# Antibody recognition of a Pseudomonas conjugal transfer protein

The starting design was an antibody Fv set against a TrbM/KikA/MpfK family conjugal transfer protein from Pseudomonas.

Target: MKFNRVIAGAMLAGLFALPMPSWADDPCEVTLCMWGAFNGVRPSECSSSYKKYFSIIKKKRGKIRWDQTADAREQYLSKCPTAEKDPINKIQSKFGKALG

Starting design: VH: QVQLTESGPGLVAPSQSLSITCTVSGFSLTKVDVHWVRQPPGKGLEWLVVIDKDGDKYYNSALKSRLSISKDNSKSQVFLKMNSLQTDDTAMYYCAREKWSTYWGQGTTLTVSS VL: DIELTQSPATLSVTPGDSVSLSCRASQSYGSLYHWYQQKSHESPRLLIKYITEPVSGIPSRFSGSGSGTDFTLSINSVETEDFGMYFCQQTSFRDITFGGGTKLEIK

The two are predicted to dock like this:
């Protein structure tokens, strides 16, 4: 039973061959998905975008700094060149200081 | 007054490259986005690319491998380049201020013909 | 990608008729839809933004409506200067697309 962890370790070596997620660095996809969430539309293809957005967390001494977290999330969404200020502000008002 | 004016070569042979310039006045390129949109004769509109106030770019994914955009803020000019032209690239090419805009250039015609 | 399907492709009317032009989105994330008019040999002209908001200076006979994936441009009592092409547009952050257009022509 304890030796099953060694087998799991060998399977982890195969993960180095896995491709990067297709949405990892597309702020425009994340902004679209978060805009949809603001409007009550959560299609399944947006799951990795929600994970990306909510994974942006700023901490100090183990505590979440919600002001800095919201600012970092806004800065990420604002990297999208097609982004509009008002949709981003609405997203941030609902989700900027939330865990999901 | 806000004005955008496109200028380009008019006629180009297939497989060549296109360079089109959008010259703007009445606003600063450091404050707003500029978009390129094309329209084949008798057909609908196709969005191509944006360059934003900070110089960040976003491309129509279907055309990304053939397009490039740049600007010169001091000259109030935005530059579109398209490589590997084919006859179906024949269209009117517009620049517009903002993604949903009341300010469009008058357009410049590109004909791609052998 | 969000596809926009406009119908009908052509609409033949007499001045004074009231008409509705349809735009259907393959998917909707919210109210990022706009309407343009394009007359022969002219640049597109923005009429309606965000489904229902008329642009300043647009005649009151133009109105927009819709929700979900179905959007309508209405022209109440068509005038002779209204003949031309009409396009819907979506401006989602991932992509910007236009519908194929509806030609409004004199019967």
């Amino acid at each position: 039973m304890k030796f099953n962890r060694v087998i799991a370790g060998a399977m982890l070596a195969g993960l180095f061959a896995l491709p990067m997620p297709s949405w990892a660095d597309d702020p425009c996809e994340v902004t679209l998905c978060m805009w949809g969430a603001f409007n009550g539309v959560r299609p399944s293809e947006c799951s990795s975008s929600y994970k990306k957005y909510f994974s942006i967390i700023k901490k100090k001494r183990g505590k979440i700094r919600w002001d800095q977290t919201a600012d970092a999330r806004e800065q990420y969404l604002s990297k999208c060149p097609t982004a509009e200020k008002d949709p981003i502000n609405k997203i941030q008002s609902k989700f900027g200081k939330a865990l999901g | 007054q806000v004005q955008l004016t496109e200028s380009g070569p008019g006629l180009v042979a297939p497989s060549q490259s296109l360079s089109i310039t959008c010259t703007v006045s009445g606003f600063s390129l450091t404050k707003v986005d500029v978009h390129w949109v094309r329209q084949p004769p008798g057909k609908g509109l196709e969005w191509l690319v944006v360059i934003d106030k900070d110089g960040d770019k976003y491309y129509n994914s279907a055309l990304k491998s053939r397009l490039s955009i740049s600007k010169d803020n001091s000259k109030s000019q935005v530059f579109l380049k398209m490589n590997s032209l084919q006859t179906d690239d024949t269209a009117m090419y517009y620049c517009a201020r903002e993604k949903w805009s009341t300010y469009w250039g008058q357009g410049t015609t590109l004909t791609v013909s052998s | 990608d969000i596809e926009l399907t406009q119908s009908p492709a052509t609409l033949s009317v007499t001045p004074g008729d009231s008409v509705s032009l349809s735009c259907r989105a393959s998917q909707s994330y919210g109210s990022l839809y706009h309407w343009y008019q394009q007359k022969s040999h002219e640049s597109p002209r923005l009429l309606i933004k965000y489904i229902t908001e008329p642009v300043s200076g647009i005649p009151s006979r133009f109105s927009g409506s819709g929700s979900g994936t179905d959007f309508t441009l209405s022209i109440n009592s068509v005038e002779t200067e209204d003949f031309g092409m009409y396009f819907c547009q979506q401006t989602s952050f991932r992509d910007i697309t236009f519908g194929g257009g509806t030609k409004l022509e004199i019967k």

Every structure and binding effect described here was computed, not measured. Numbering runs sequentially along each chain.

Light-chain Y29, L32 and F93 covered a hydrophobic helical face around target L32 and W35, while light-chain R94 paired with target E29. Heavy-chain V50, D52 and Y58 lay against target P81. Nearby, target E84 formed a salt bridge with heavy-chain K99 and hydrogen bonds with heavy-chain W100 and light-chain Y50.

## The helical face and adjoining loops

Heavy-chain K99G with light-chain Y29I/L32V was predicted to bind far more weakly than the start, the initial working design. No reliable pose emerged. Glycine could not keep the salt bridge to target E84, and the smaller light-chain residues probably covered less of the helix.

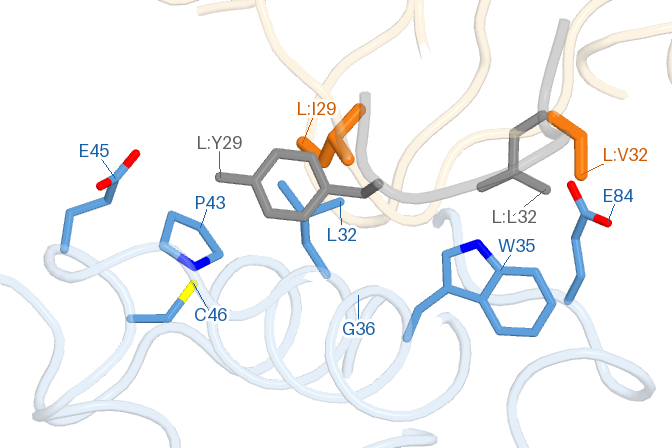
Light-chain Y29I/L32V overlaid on the earlier pose near target L32, W35 and P43, with old side chains gray, new ones orange and target residues blue. The close-ups each come from a single predicted structure, whose polar contacts are dashed; the description keeps to bonds found in a majority of the models.

Heavy-chain Y58D with light-chain F93L/R94H also fell far behind in the prediction, with its placement uncertain. F93 had touched six target residues, a spread that leucine might not match. Aspartate also put a negative charge where tyrosine had hydrogen-bonded to acidic target D26.

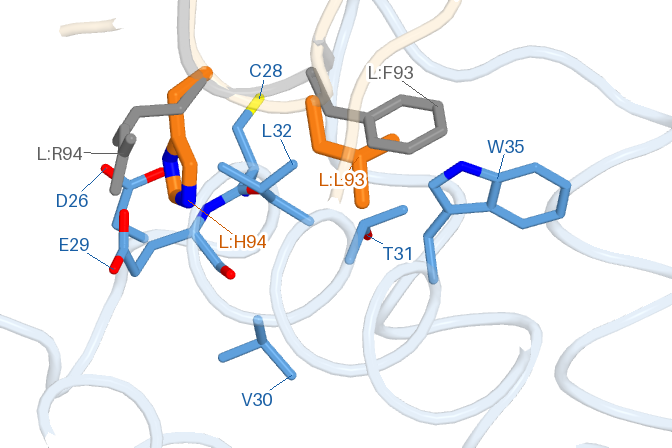
Light-chain F93L/R94H on the earlier pose, beside target C28, E29, L32 and W35.

Heavy-chain Y58S with light-chain S31T/R94Y greatly underperformed in silico. S31 had only grazed target W35, so losing the ring against target C28 and P81, or the charge opposite E29, seemed a likelier cause. No dependable pose was available to check this.

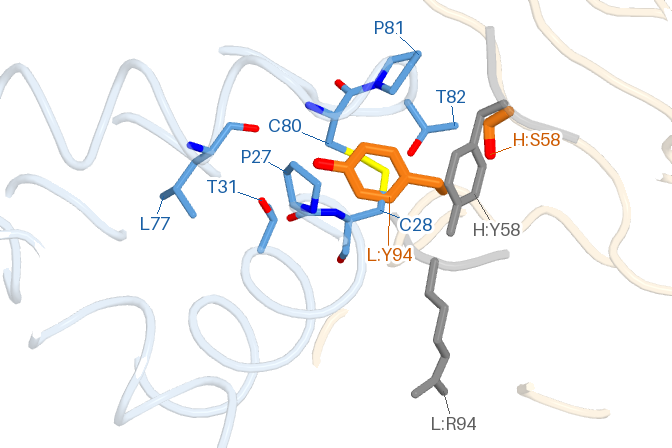
Light-chain R94Y and heavy-chain Y58S on the earlier pose, near target C28, P81 and T82.

Heavy-chain D56N/Y58H with light-chain Y29R was predicted to bind more weakly. N56 packed against target P81, and H58 kept the contacts with C28 and P81 but lacked the hydrogen bond to D26. Y29 had spanned target L32, G36 and P43 and made backbone hydrogen bonds to W35 and N39, whereas arginine retained only L32. A flexible, charged side chain appeared a poor match for this nonpolar patch.

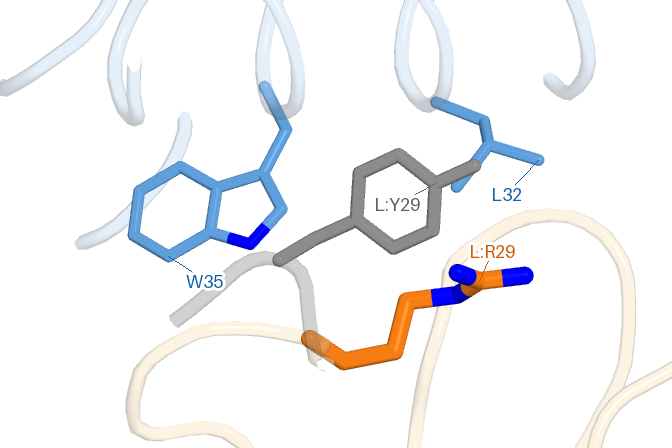
Light-chain Y29R beside target L32 and W35, with the old binder laid onto the new pose.

Heavy-chain W100Y with light-chain Y29R was predicted to be strongly deleterious, and the complex could not be modelled with confidence. The same arginine now accompanied replacement of the indole that had packed on and hydrogen-bonded to target E84, possibly weakening two regions at once.

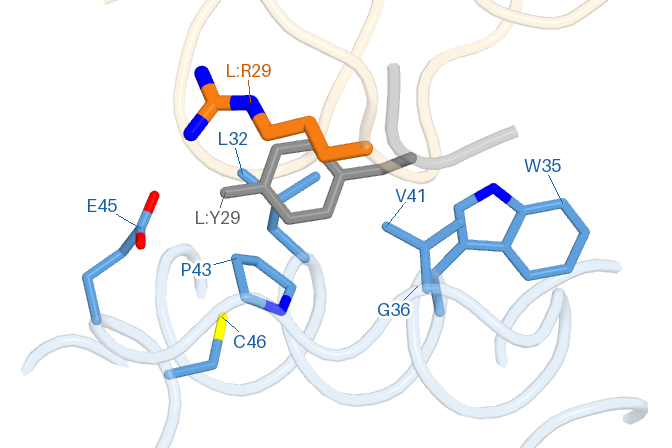
Light-chain Y29R on the earlier pose, among target L32, W35, G36 and P43.

Heavy-chain D56G/K99G/W100S came out far behind in the prediction, without a settled binding mode. D56 had been peripheral, but the other substitutions removed two side chains engaging target E84, plausibly leaving its carboxylate short of partners.

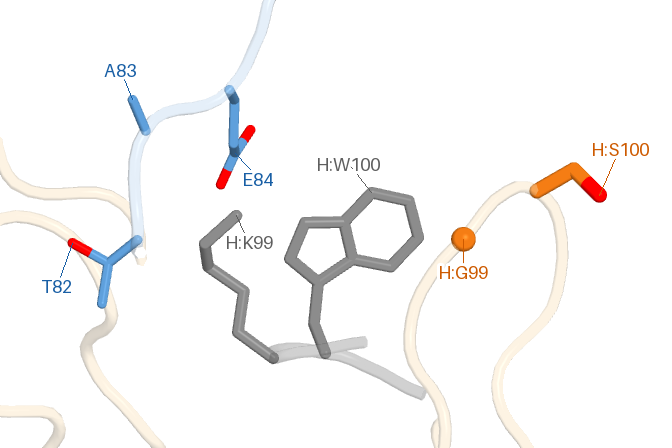
Heavy-chain K99G/W100S on the earlier pose, next to target T82, A83 and E84.

## Contacts around target L32 and W35

For light-chain Y29K/L32V/R94W, predicted binding was much weaker and the pose unreliable. Lysine brought charge to the nonpolar patch, valine shortened the side chain facing target W35, and tryptophan could not form the salt bridge to target E29. Their separate effects were unresolved.

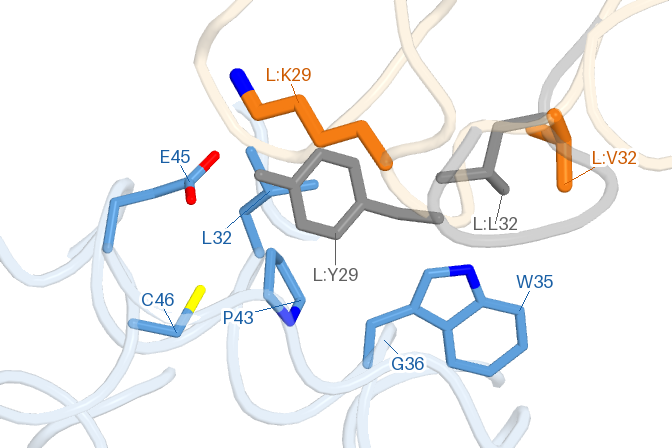
Light-chain Y29K/L32V on the earlier pose, facing target L32, W35 and P43.

Light-chain Y29N/F93Y underperformed by a wide margin in silico and found no convincing pose. Asparagine offered much less surface than the ring it replaced, while the hydroxyl added at position 93 may have been awkward among largely nonpolar target residues.

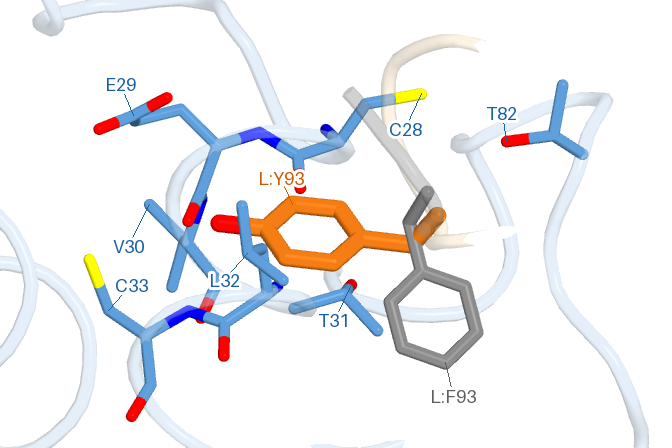
Light-chain F93Y on the earlier pose, beside target C28, T31 and L32.

Heavy-chain Y58K with light-chain S31L/L32G was predicted to be highly deleterious. Its geometry remained uncertain, but glycine left no side chain to cover target W35, and lysine replaced the flat ring against target P81.

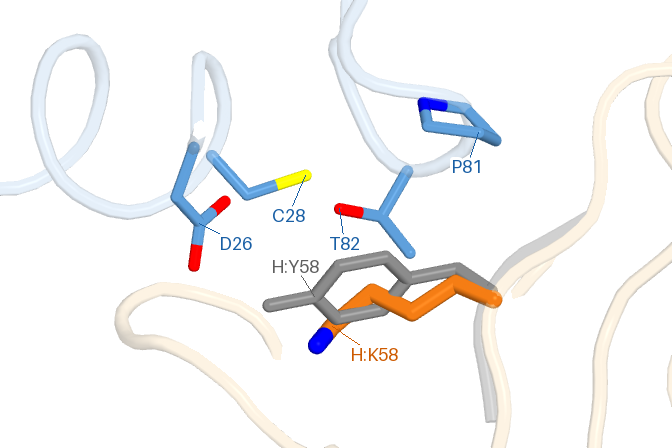
Heavy-chain Y58K on the earlier pose, near target D26, C28 and P81.

Light-chain F93V/R94Y was predicted to bind much more weakly, again with no trustworthy pose. Valine was probably too short to bridge target L32 and A83 as phenylalanine had, and tyrosine gave up the charge pairing with target E29.

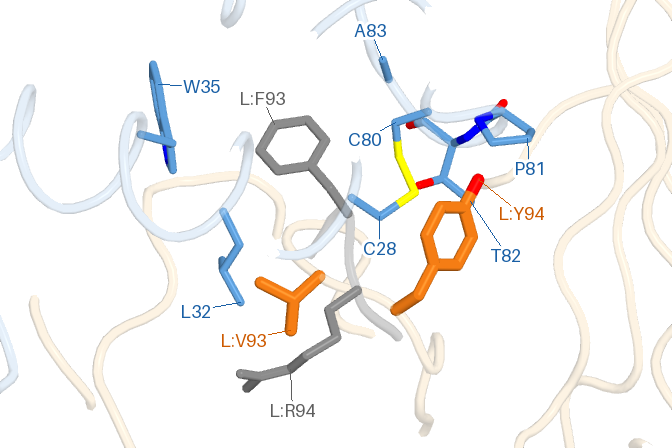
Light-chain F93V/R94Y on the earlier pose, among target C28, L32, W35 and A83.

## The polar site at target T82 and E84

Heavy-chain W100R with light-chain L32I/Y50H finished far behind in the prediction and could not be placed reliably. Although arginine could in principle pair with target E84, two existing hydrogen-bond partners of that glutamate had been replaced, along with the leucine on target W35. Complementary charge evidently did not suffice.

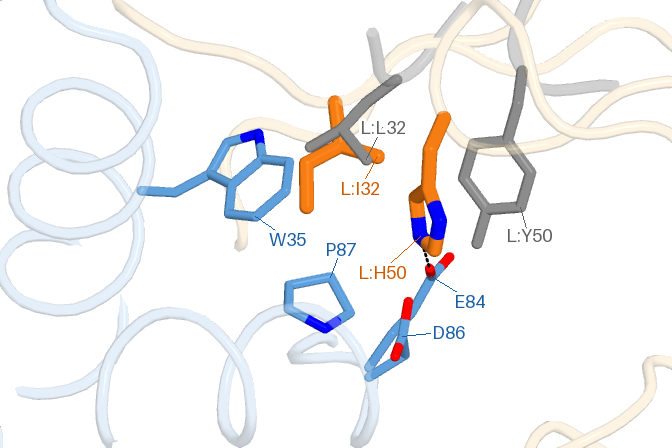
Light-chain Y50H/L32I with target W35, E84, D86 and P87.

Heavy-chain K99G with light-chain T91N was predicted to bind more tightly and became the working design. Lysine's salt bridge to target E84 and hydrogen bond to the T82 backbone disappeared. However, N91 hydrogen-bonded to both, where threonine had scarcely reached E84. Light-chain L32 also gained packing on E84, and light-chain S31 a backbone hydrogen bond to target W35, although light-chain F93 lost target P87.

The amide seemed to take over lysine's role, which might explain why earlier K99G variants, lacking this replacement, fared differently. Neither substitution was tested alone.

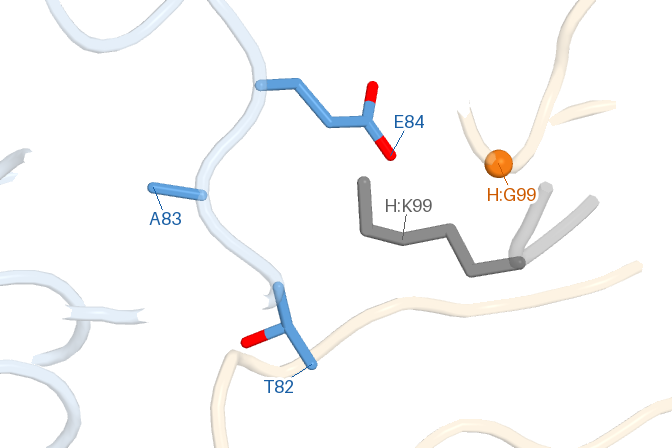
Heavy-chain K99G opposite target T82, A83 and E84.

## The surroundings of target P81 and W35

Heavy-chain Y58I with light-chain G30L/S31G was predicted to be neutral and was not retained. Y58 by then packed on target C28, P81 and T82, of which isoleucine kept only P81. L30 added packing on target G36 and V41 and a backbone hydrogen bond to W35, but position 31 lost its own bond to W35, and light-chain Y29 lost target V41 and P43. Gains and losses apparently cancelled.

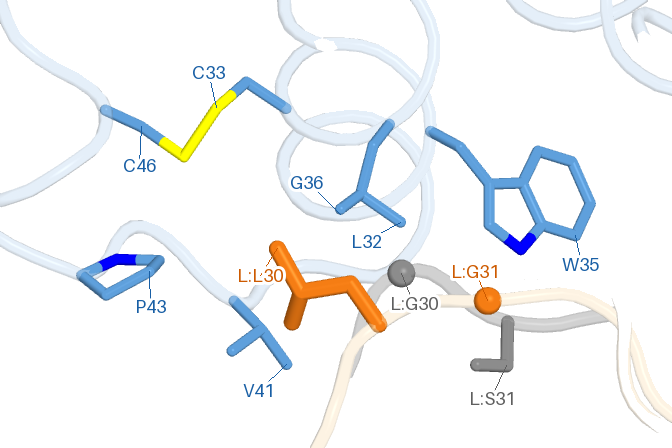
Light-chain G30L/S31G near target W35, G36, V41 and P43.

Heavy-chain D33Q/D56G/Y58I outperformed the working design in silico and replaced it. Aspartate had only skirted target P81 and A83, whereas the longer glutamine hydrogen-bonded to both backbones and packed on T82. G56 remained peripheral, and I58 again touched only P81. Light-chain Y29 gained target C46, light-chain F93 traded target W35 for C80, and light-chain R94 stopped packing on target E29. The new hydrogen bonds offered a plausible explanation, though D33Q was not isolated.

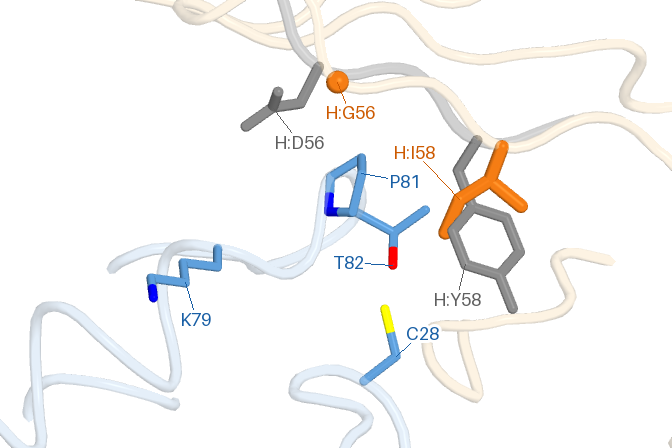
Heavy-chain Y58I/D56G beside target C28, K79, P81 and T82.

Heavy-chain I58V with light-chain G30V came out behind in the prediction. V58 touched target T82 as well as P81, and V30 packed on target W35 and N39, where glycine had made little contact. Meanwhile, heavy-chain Q33 lost its packing on target T82, and light-chain Y29 lost target C46. The added contacts may have come at the cost of better ones.

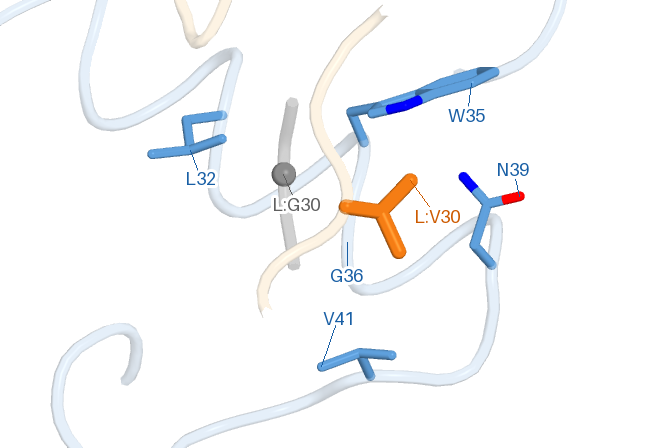
Light-chain G30V near target W35, G36 and N39.

Heavy-chain K57T with light-chain L32V left predicted binding essentially unchanged, and the working design stood. Heavy-chain position 57 stayed at the margin of target P81. Valine kept leucine's contacts with target W35 and P87 but lost E84, suggesting that a smaller hydrophobic residue was tolerable in this setting.

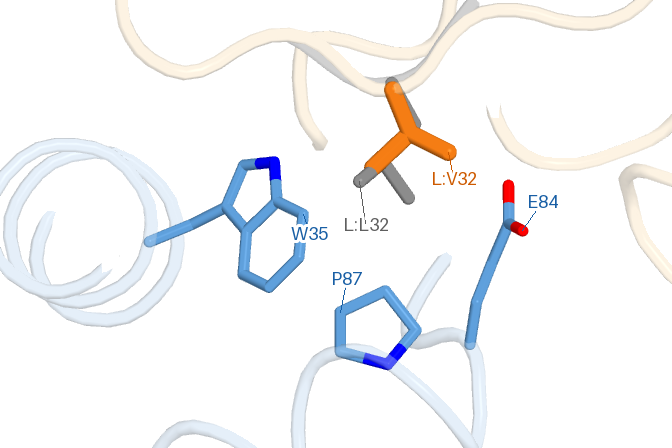
Light-chain L32V against target W35, E84 and P87.

Light-chain G30T/F93Y was predicted to be deleterious. T30 gained a backbone hydrogen bond to target W35 and packing on G36, and Y93 preserved all of phenylalanine's contacts. Light-chain Y29 again lost target C46, but the contacts did not clearly explain the decline. Burial of the hydroxyl or a β-branched residue at position 30 could have contributed.

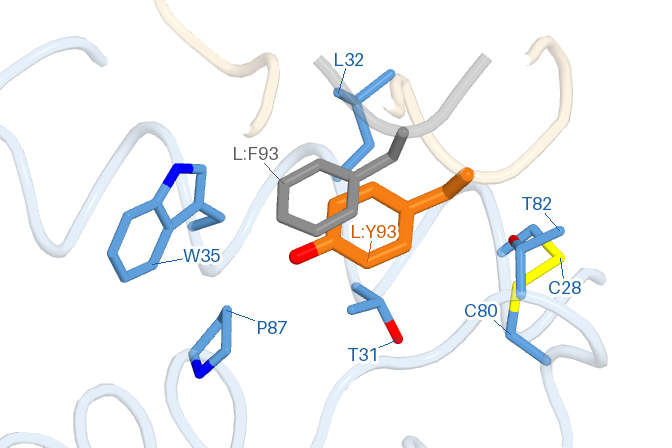
Light-chain F93Y among target C28, T31, L32, C80 and T82.

## The assembled interface

The best design carried heavy-chain D33Q/D56G/Y58I/K99G and light-chain T91N. It had a confidently modelled interface and was predicted to bind far more tightly than the start.

Final design: VH: QVQLTESGPGLVAPSQSLSITCTVSGFSLTKVQVHWVRQPPGKGLEWLVVIDKDGGKIYNSALKSRLSISKDNSKSQVFLKMNSLQTDDTAMYYCAREGWSTYWGQGTTLTVSS VL: DIELTQSPATLSVTPGDSVSLSCRASQSYGSLYHWYQQKSHESPRLLIKYITEPVSGIPSRFSGSGSGTDFTLSINSVETEDFGMYFCQQNSFRDITFGGGTKLEIK

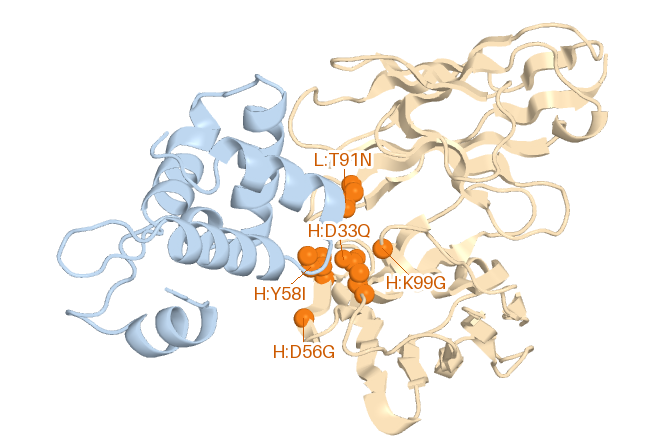
The final complex, with the target pale blue, the binder pale orange and side chains that differ from the start shown as orange spheres.

The predictions favored neutral hydrogen-bonding groups along the target's P81–E84 loop. Heavy-chain Q33 and light-chain N91 supplied amides to its backbone, while light-chain H34, Y50 and N91 engaged E84 without the original lysine. Heavy-chain V50, D52 and I58 packed around target P81, so an aromatic ring at position 58 was not essential.

On the helical face, they favored light-chain Y29 over target L32, V41, P43 and C46, light-chain F93 between target L32 and A83, and an aliphatic side chain at light-chain position 32 against target W35. At the edges, light-chain R94 paired with target D26, and light-chain E53 with target K90, despite lying near acidic D86.

Most substitutions were tested in combination, so the cautions are inferences. The predictions argued against replacing light-chain Y29, F93 or R94, placing valine or threonine at light-chain position 30, and removing partners of target E84 without supplying others.